# Editing a nanobody against the Emticicia UPF0102 protein D0T08_13225

Target sequence: MAQHNETGNKAEEIAADFLIKKGYTILTRNYVFGKGEIDIIAKKDNWLIFVEVRARTEVIYGFPEQTISKAKASLIMKTAENYVYQKDWRGKIRFDIIAIIVGKNFEIRHFEDVFF

Starting nanobody: QVQLQESGGGLVQAGGSLRLSCVASGRSSFPDAGVWFRQAPGKERKFVAAIVSSITLYAESVKGRFTISRDNAKNTVHLQMNSLKPEDTAVYYCHSQDLEEDKSYWGKGTQVTVSS

This is the structural model for those sequences.
Amino acid sequence: MAQHNETGNKAEEIAADFLIKKGYTILTRNYVFGKGEIDIIAKKDNWLIFVEVRARTEVIYGFPEQTISKAKASLIMKTAENYVYQKDWRGKIRFDIIAIIVGKNFEIRHFEDVFF
Amino acid sequence: QVQLQESGGGLVQAGGSLRLSCVASGRSSFPDAGVWFRQAPGKERKFVAAIVSSITLYAESVKGRFTISRDNAKNTVHLQMNSLKPEDTAVYYCHSQDLEEDKSYWGKGTQVTVSS
């Protein structure tokens, strides 16, 4: 719904700001190819990263930081391949998760290289 | 070493307002995330609001009534609390995360009591 989209949009803004502070350049947000979507595509040096953003607020129990279904992972990979082809990217690629976790603490975690 | 000090708590009637402040000392700048949690008697500590750079997040129970803001010149994060209700009665804790050092900090808390 609109409220859920607003929360997800704020989480993506936090993740993008976090990446910028780590020296990444944000290239595209919400990149779509077919049924696949990538939340953030960013670049640093010879790395092109494809980022899934996960967030929850007021969660009674934990948020799984690295749980992505095999079907969603496949869509993300196909969508990333399309981006690489369209941009003729010849450097390295990486798939990351940025999680905003609200539990006993407020945490922003960056999980690099999560598909391998 | 970062130390967080809350102020601005007190006793207020329902419908009233309070403004909490959290000052960071021991560093030249406030850490990356400024966060408020609250703990009612006998309850778990719960998320209230966060500001990361200029992006704000709110718990559903306070959305529209509370506003978090940051004053970087004063190393301070504020929580403006309007339309206060008896269920807002709690100790309010300032919390911060330094994302580069992967460290978190907690204040000692300030009591907010809302009477009917």

The site combined a helical face of the target, running from Lys10 to Lys22, with a strand-and-loop segment from Val102 to Ile108. In the starting design, the nanobody's CDR2 lay against the helix, while its Ala33, Val35, Ala50, Val52, Leu57 and His95 surrounded target Phe106. CDR3 reached target Phe18, Glu107 and Ile108, and framework residues covered the adjoining turn.

All structures and outcomes were computed by a predictive model, and none was measured. Residues are numbered sequentially along each chain, without an antibody numbering scheme. Each round edited the nanobody and was compared with the template, the best design up to that point.

## The helical face and the surroundings of Phe106

Round 1, p.Thr56Pro/p.Leu57Met, ranked about level with the template. Thr56 had hydrogen-bonded to target Lys10, which proline only grazed. Methionine, also hydrophobic, kept leucine's contacts with target Lys10, Ile14 and Phe106. The hydrogen bonding at position 56 therefore seemed dispensable.

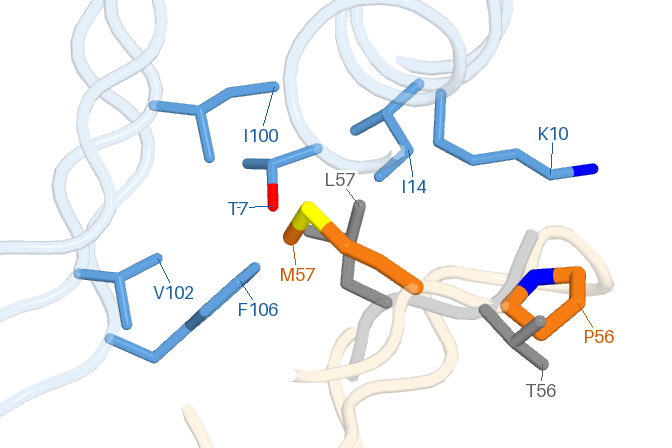
Edits p.Thr56Pro/p.Leu57Met near target Lys10, Ile14 and Phe106, with old side chains gray, new ones orange and target residues blue. Dashes in these pictures mark polar contacts in a single prediction; some don't hold up in repeat predictions, and the text doesn't count them.

In round 2, p.Ser53Lys/p.Ile55Thr left the ranking essentially unchanged. The longer Lys53 rested against target Asp17, which serine had scarcely reached, and Thr55 retained isoleucine's contacts with target Lys10, Glu13 and Ile14. Nanobody Asp32 and Glu100 gained contact with target Lys21, while Leu57 lost target Phe106.

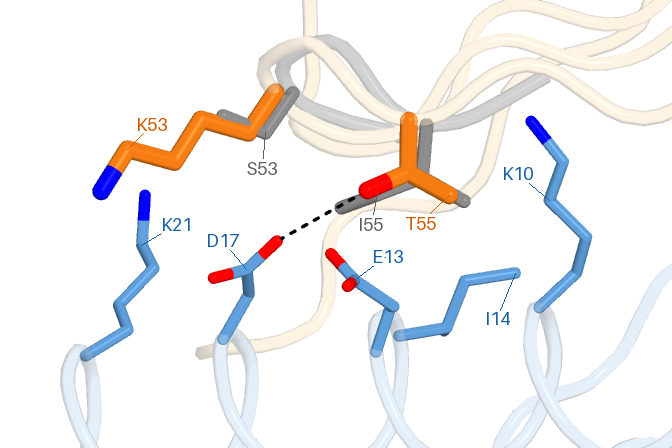
Edits p.Ser53Lys/p.Ile55Thr beside target Lys10, Glu13, Ile14 and Asp17.

Round 3 tested p.Ala33Tyr/p.Thr56His, which ranked neither better nor worse. Tyr33 preserved alanine's contact with target Phe106, hydrogen-bonded to that residue's backbone and extended to Ile108. His56 kept only the main-chain bond to target Lys10. The added contacts brought no evident net benefit.

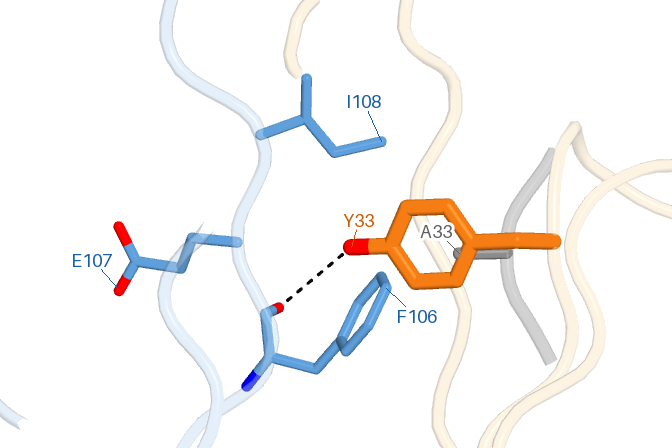
Edit p.Ala33Tyr beside target Phe106, Glu107 and Ile108.

The round 4 variant, p.Ile55Pro/p.Leu57Gln/p.His95Tyr, ranked far worse. Ile55 and Leu57 had covered target Ile14, and His95 had bonded to the backbone of target Phe106. The variant could not be placed reliably, so backbone restriction by proline, a polar glutamine and a bulky tyrosine all remained possible causes.

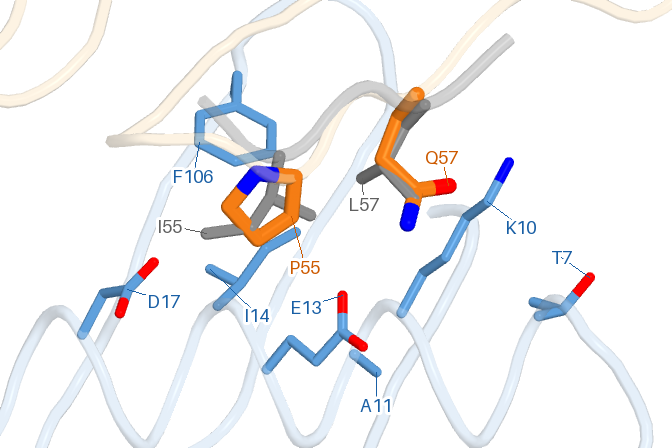
Edits p.Ile55Pro/p.Leu57Gln near target Lys10, Glu13, Ile14 and Phe106.

With p.Ala50Tyr/p.Thr56Ser/p.Leu99Gly, round 5 also ranked much worse, and its binding mode was uncertain. Tyrosine may have crowded target Phe106, which Ala50 had touched, while glycine removed the side chain that had met target Phe18 and Ile108. Neither could be separated from the change at position 56, opposite target Lys10.

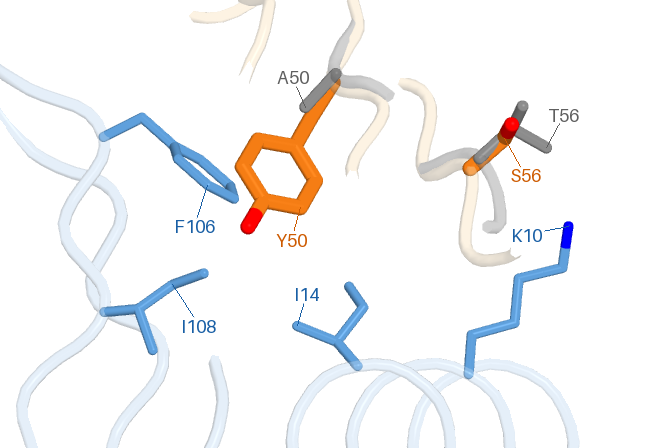
Edits p.Ala50Tyr/p.Thr56Ser laid onto the earlier design's pose, with target Lys10, Ile14, Phe106 and Ile108.

Round 6 combined p.Val52Thr/p.Gln97Tyr and ranked far below the template, with no dependable model of the complex. Val52 had sat among target Ile14, Phe106 and Ile108, where threonine's hydroxyl might have lacked a partner. Gln97 had touched target Glu107 and bonded to the Ile108 backbone. This round alone could not apportion the loss.

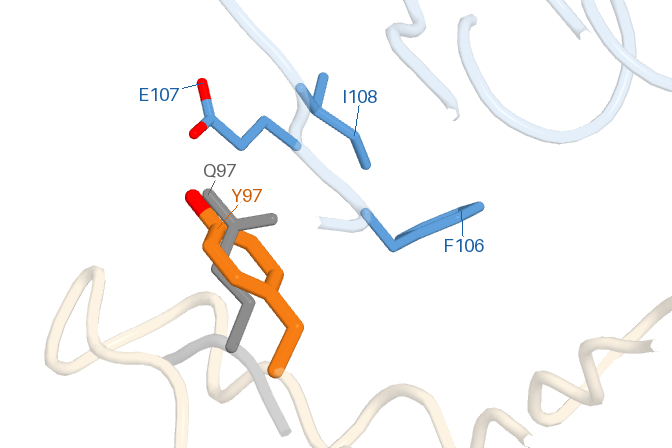
Edit p.Gln97Tyr beside target Phe106, Glu107 and Ile108.

## The periphery, CDR1 and the CDR2 tip

In round 7, p.Ala59Leu/p.Asp102Ser made no appreciable difference. Neither nanobody position had a persistent target contact before or after, which probably explained the tolerance.

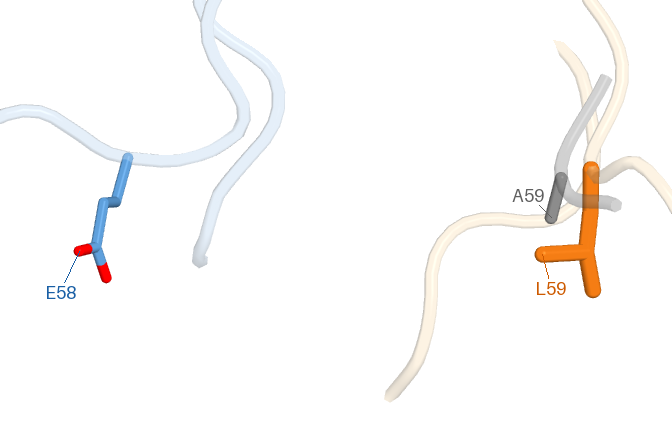
Edit p.Ala59Leu, with target Glu58 drawn.

The pair p.Ser53Asp/p.Ile55Arg ranked far worse in round 8 and gave no trustworthy placement. Aspartate put a negative charge where Ser53 had brushed target Asp17, and arginine put a positive one where Ile55 had met target Lys10. Either repulsion could have contributed.

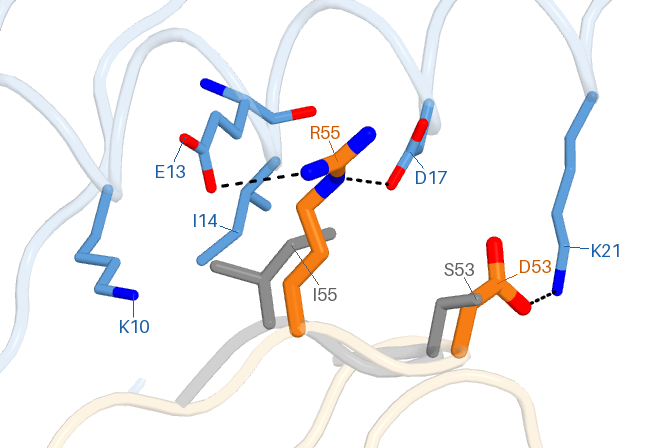
Edits p.Ser53Asp/p.Ile55Arg facing target Lys10, Glu13, Ile14, Asp17 and Lys21.

Round 9, p.Val35Leu/p.Thr56Met, ranked much worse, and its orientation on the target was unresolved. Val35 had adjoined target Phe106, and Thr56 had bonded to target Lys10. Since position 56 had accepted proline and histidine, crowding by the longer Leu35 was the likelier, though unproven, cause.

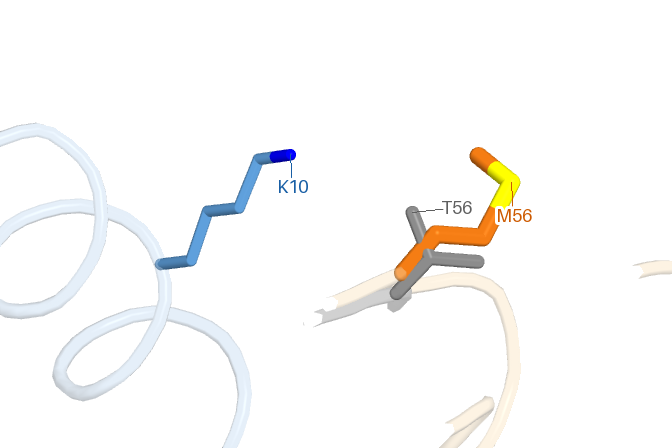
Edit p.Thr56Met beside target Lys10.

Round 10 introduced p.Ile55Tyr/p.Thr56Arg and likewise ranked far worse, without a credible complex. Tyrosine may have been too large for the space Ile55 had filled against target Lys10, Glu13 and Ile14. Arginine replaced a hydrogen-bond partner of Lys10 with a like charge.

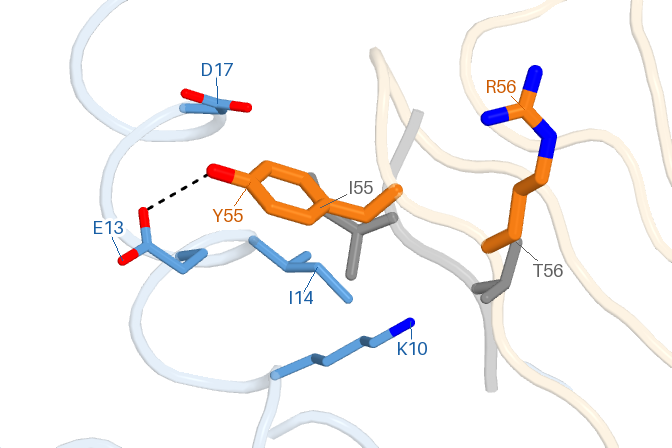
Edits p.Ile55Tyr/p.Thr56Arg near target Lys10, Glu13, Ile14 and Asp17.

In round 11, p.Val35Glu/p.Ser53Asn/p.Ile55Thr ranked worse. Glu35 still touched target Phe106, but nanobody Ala33 no longer did. Asn53 reached target Asp17, Thr55 lacked isoleucine's contact with target Glu13, and nanobody Glu44 gained a salt bridge to target Lys104. Because Thr55 had been tolerated in round 2, a carboxylate against the Phe106 ring was a plausible liability.

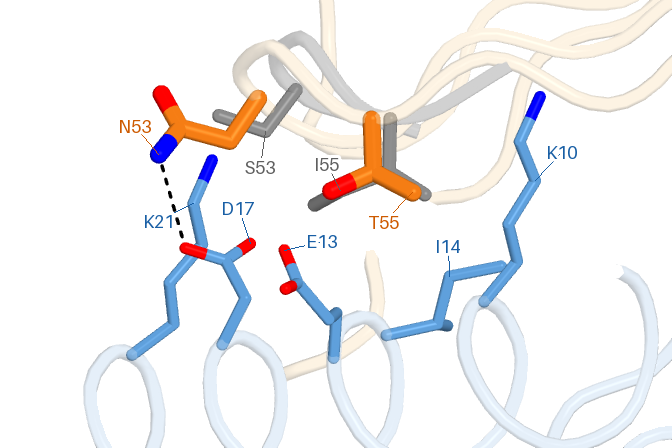
Edits p.Ser53Asn/p.Ile55Thr beside target Lys10, Glu13, Ile14 and Asp17.

Round 12, p.Thr56Leu/p.Asp102Asn, ranked about the same as the template, which was still the starting design. Leu56 lost threonine's side-chain bond to target Lys10 but kept the main-chain one, again suggesting that the hydroxyl was unnecessary. Nanobody Asn102, at a previously detached position, only skimmed target Ile108.

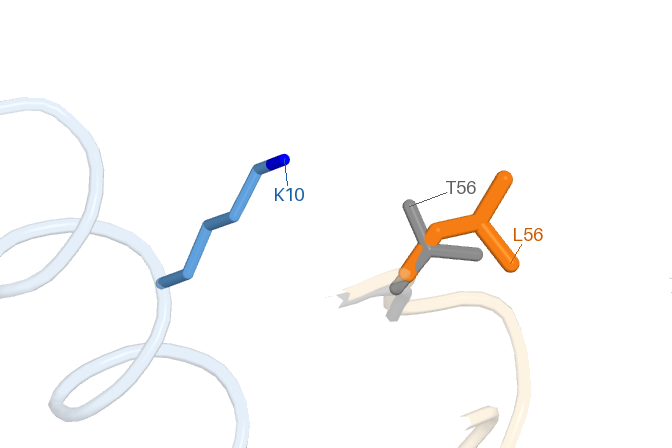
Edit p.Thr56Leu beside target Lys10.

## CDR3 and CDR2 across the helix and strand

Round 13, p.Ser54Thr/p.Leu99Phe, ranked better and became the template. Phe99 kept leucine's contacts with target Phe18 and Ile108 and added Lys21, whereas position 54 stayed clear of the target. The broader aromatic ring probably filled the space between helix and strand more fully, although it was not tested alone. Nanobody Asp32 also reached target Lys21 and Gln97 bonded to the target Phe106 backbone, while Ala33 and Leu57 lost touch with Phe106.

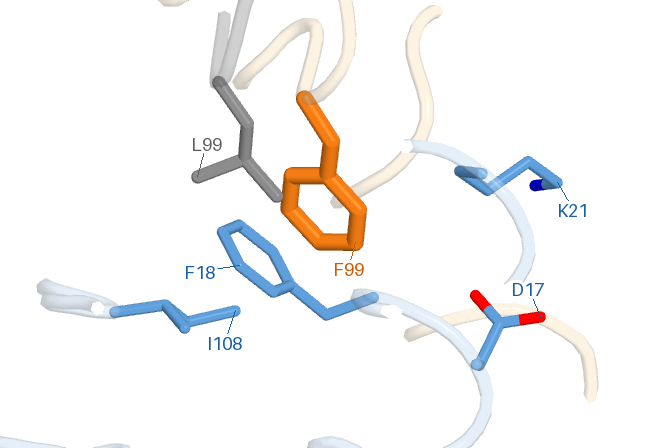
Edit p.Leu99Phe among target Asp17, Phe18, Lys21 and Ile108.

In round 14, p.Gln97Tyr/p.Glu100Val ranked better and was carried forward. Tyr97 exchanged glutamine's bond to the target Phe106 backbone for one to the Ile108 backbone, and lay against Glu107 and Ile108. Val100 settled against target Lys21, which glutamate had hardly touched, and nanobody Ala33 and His95 regained Phe106. Tyr97 was thus acceptable here, casting suspicion on Thr52 in round 6, although the templates differed.

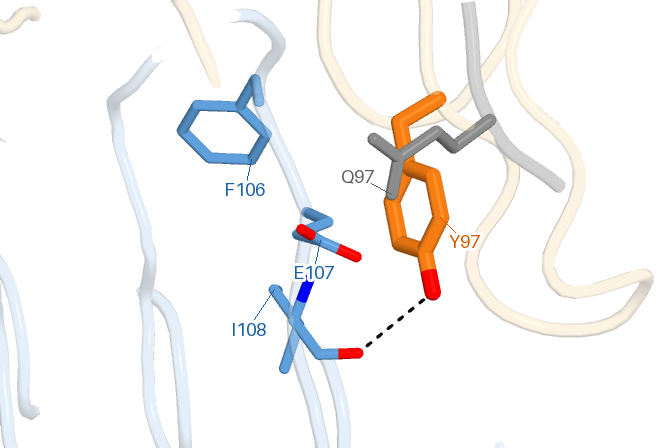
Edit p.Gln97Tyr along target Phe106, Glu107 and Ile108.

Round 15 applied p.Tyr97Ile/p.Ser104Asn, ranked on a par with the template and was not retained. Ile97 touched target Phe106 in place of Glu107 and Ile108, and nanobody position 104 remained detached. Ala33 and His95 lost target Phe106, but new framework contacts with target Gly103, Asn105 and Phe106 may have compensated.

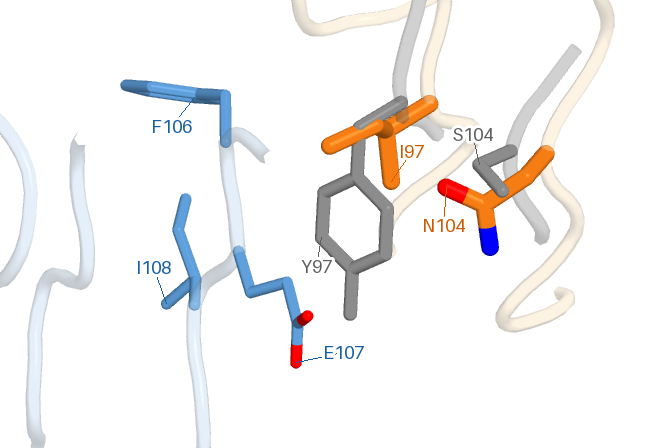
Edits p.Tyr97Ile/p.Ser104Asn, with target Phe106, Glu107 and Ile108.

The edits of round 16, p.Leu57Tyr/p.Val100Asp, ranked far worse. Tyr57 kept target Lys10 but lost leucine's contact with Ile14, while nanobody Ala50 lost target Phe106 and Phe99 lost target Asp17. Asp100 added a salt bridge to target Lys21, which apparently could not offset the disturbed packing, though neither edit was isolated.

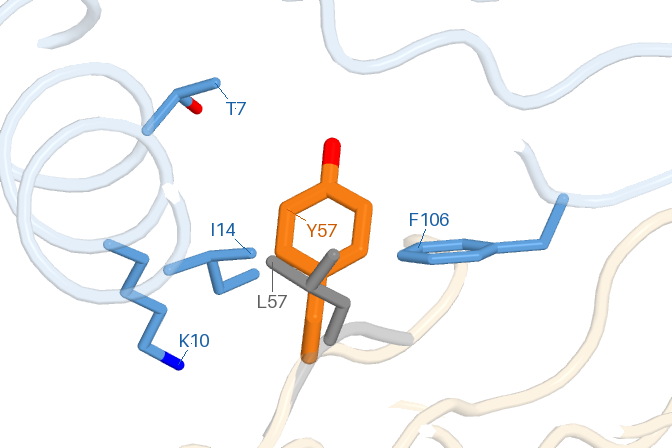
Edit p.Leu57Tyr near target Lys10, Ile14 and Phe106.

Round 17, p.Ser53Lys/p.Ile55Thr/p.Tyr97Phe, ranked better and replaced the template. Lys53 improved on serine's faint contact with target Asp17, and Thr55 held target Lys10 and Ile14 but not Glu13. Phe97 kept tyrosine's contacts with target Glu107 and Ile108 without the hydrogen bond. Target Lys22 gained a bond to the nanobody's Phe99 backbone and a salt bridge to its Asp102. The two CDR2 edits had been neutral in round 2, so the gain may have come from Phe97 or from the combination on this template.

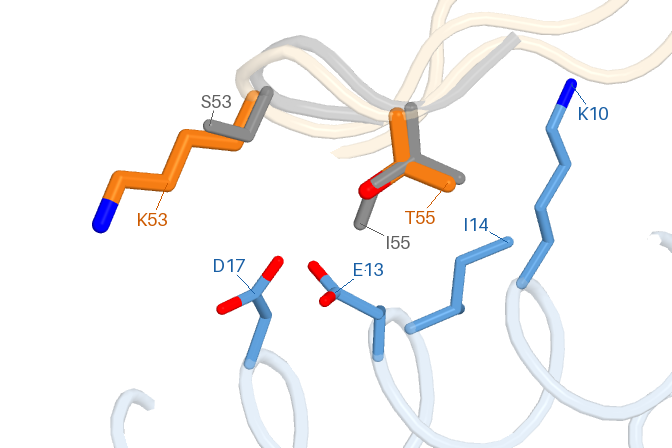
Edits p.Ser53Lys/p.Ile55Thr beside target Lys10, Glu13, Ile14 and Asp17.

## The complete interface

The best design came from round 17 and carried p.Ser53Lys/p.Ser54Thr/p.Ile55Thr/p.Gln97Phe/p.Leu99Phe/p.Glu100Val. It ranked far better than the starting nanobody, with a confidently predicted interface.

Its sequence: QVQLQESGGGLVQAGGSLRLSCVASGRSSFPDAGVWFRQAPGKERKFVAAIVKTTTLYAESVKGRFTISRDNAKNTVHLQMNSLKPEDTAVYYCHSFDFVEDKSYWGKGTQVTVSS

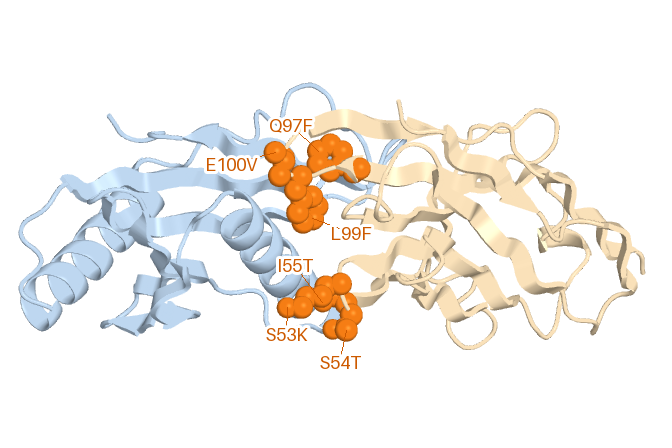
The whole final complex, with the target pale blue, the nanobody pale orange and side chains that differ from the start as orange spheres.

The predictions favored a largely hydrophobic interface over target Ile14, Phe18, Phe106 and Ile108. On the nanobody, compact Ala33, Val35 and Ala50 enclosed Phe106 together with His95, which also bonded to its backbone. Aliphatic Val52 and Leu57 covered Ile14. In CDR3, an aromatic ring at 99 bridged helix and strand, and another at 97 lay along the strand, although isoleucine was tolerated there.

At the rim, the predictions favored nanobody Val100 against target Lys21, a branched isoleucine or threonine at 55, and complementary charges: nanobody Asp32, Lys53 and Asp102 opposite target Lys21, Asp17 and Lys22, respectively. Position 56 accepted varied side chains.

Variants ranked worse when they carried extra bulk or charge at 35, tyrosine at 50 or 95, a polar residue at 52, glutamine or tyrosine at 57, glycine at 99, or proline, arginine or tyrosine at 55. The same held for like charges facing target Lys10 or Asp17. Each of these came with other edits, so the predictions advised avoiding them without establishing their individual costs.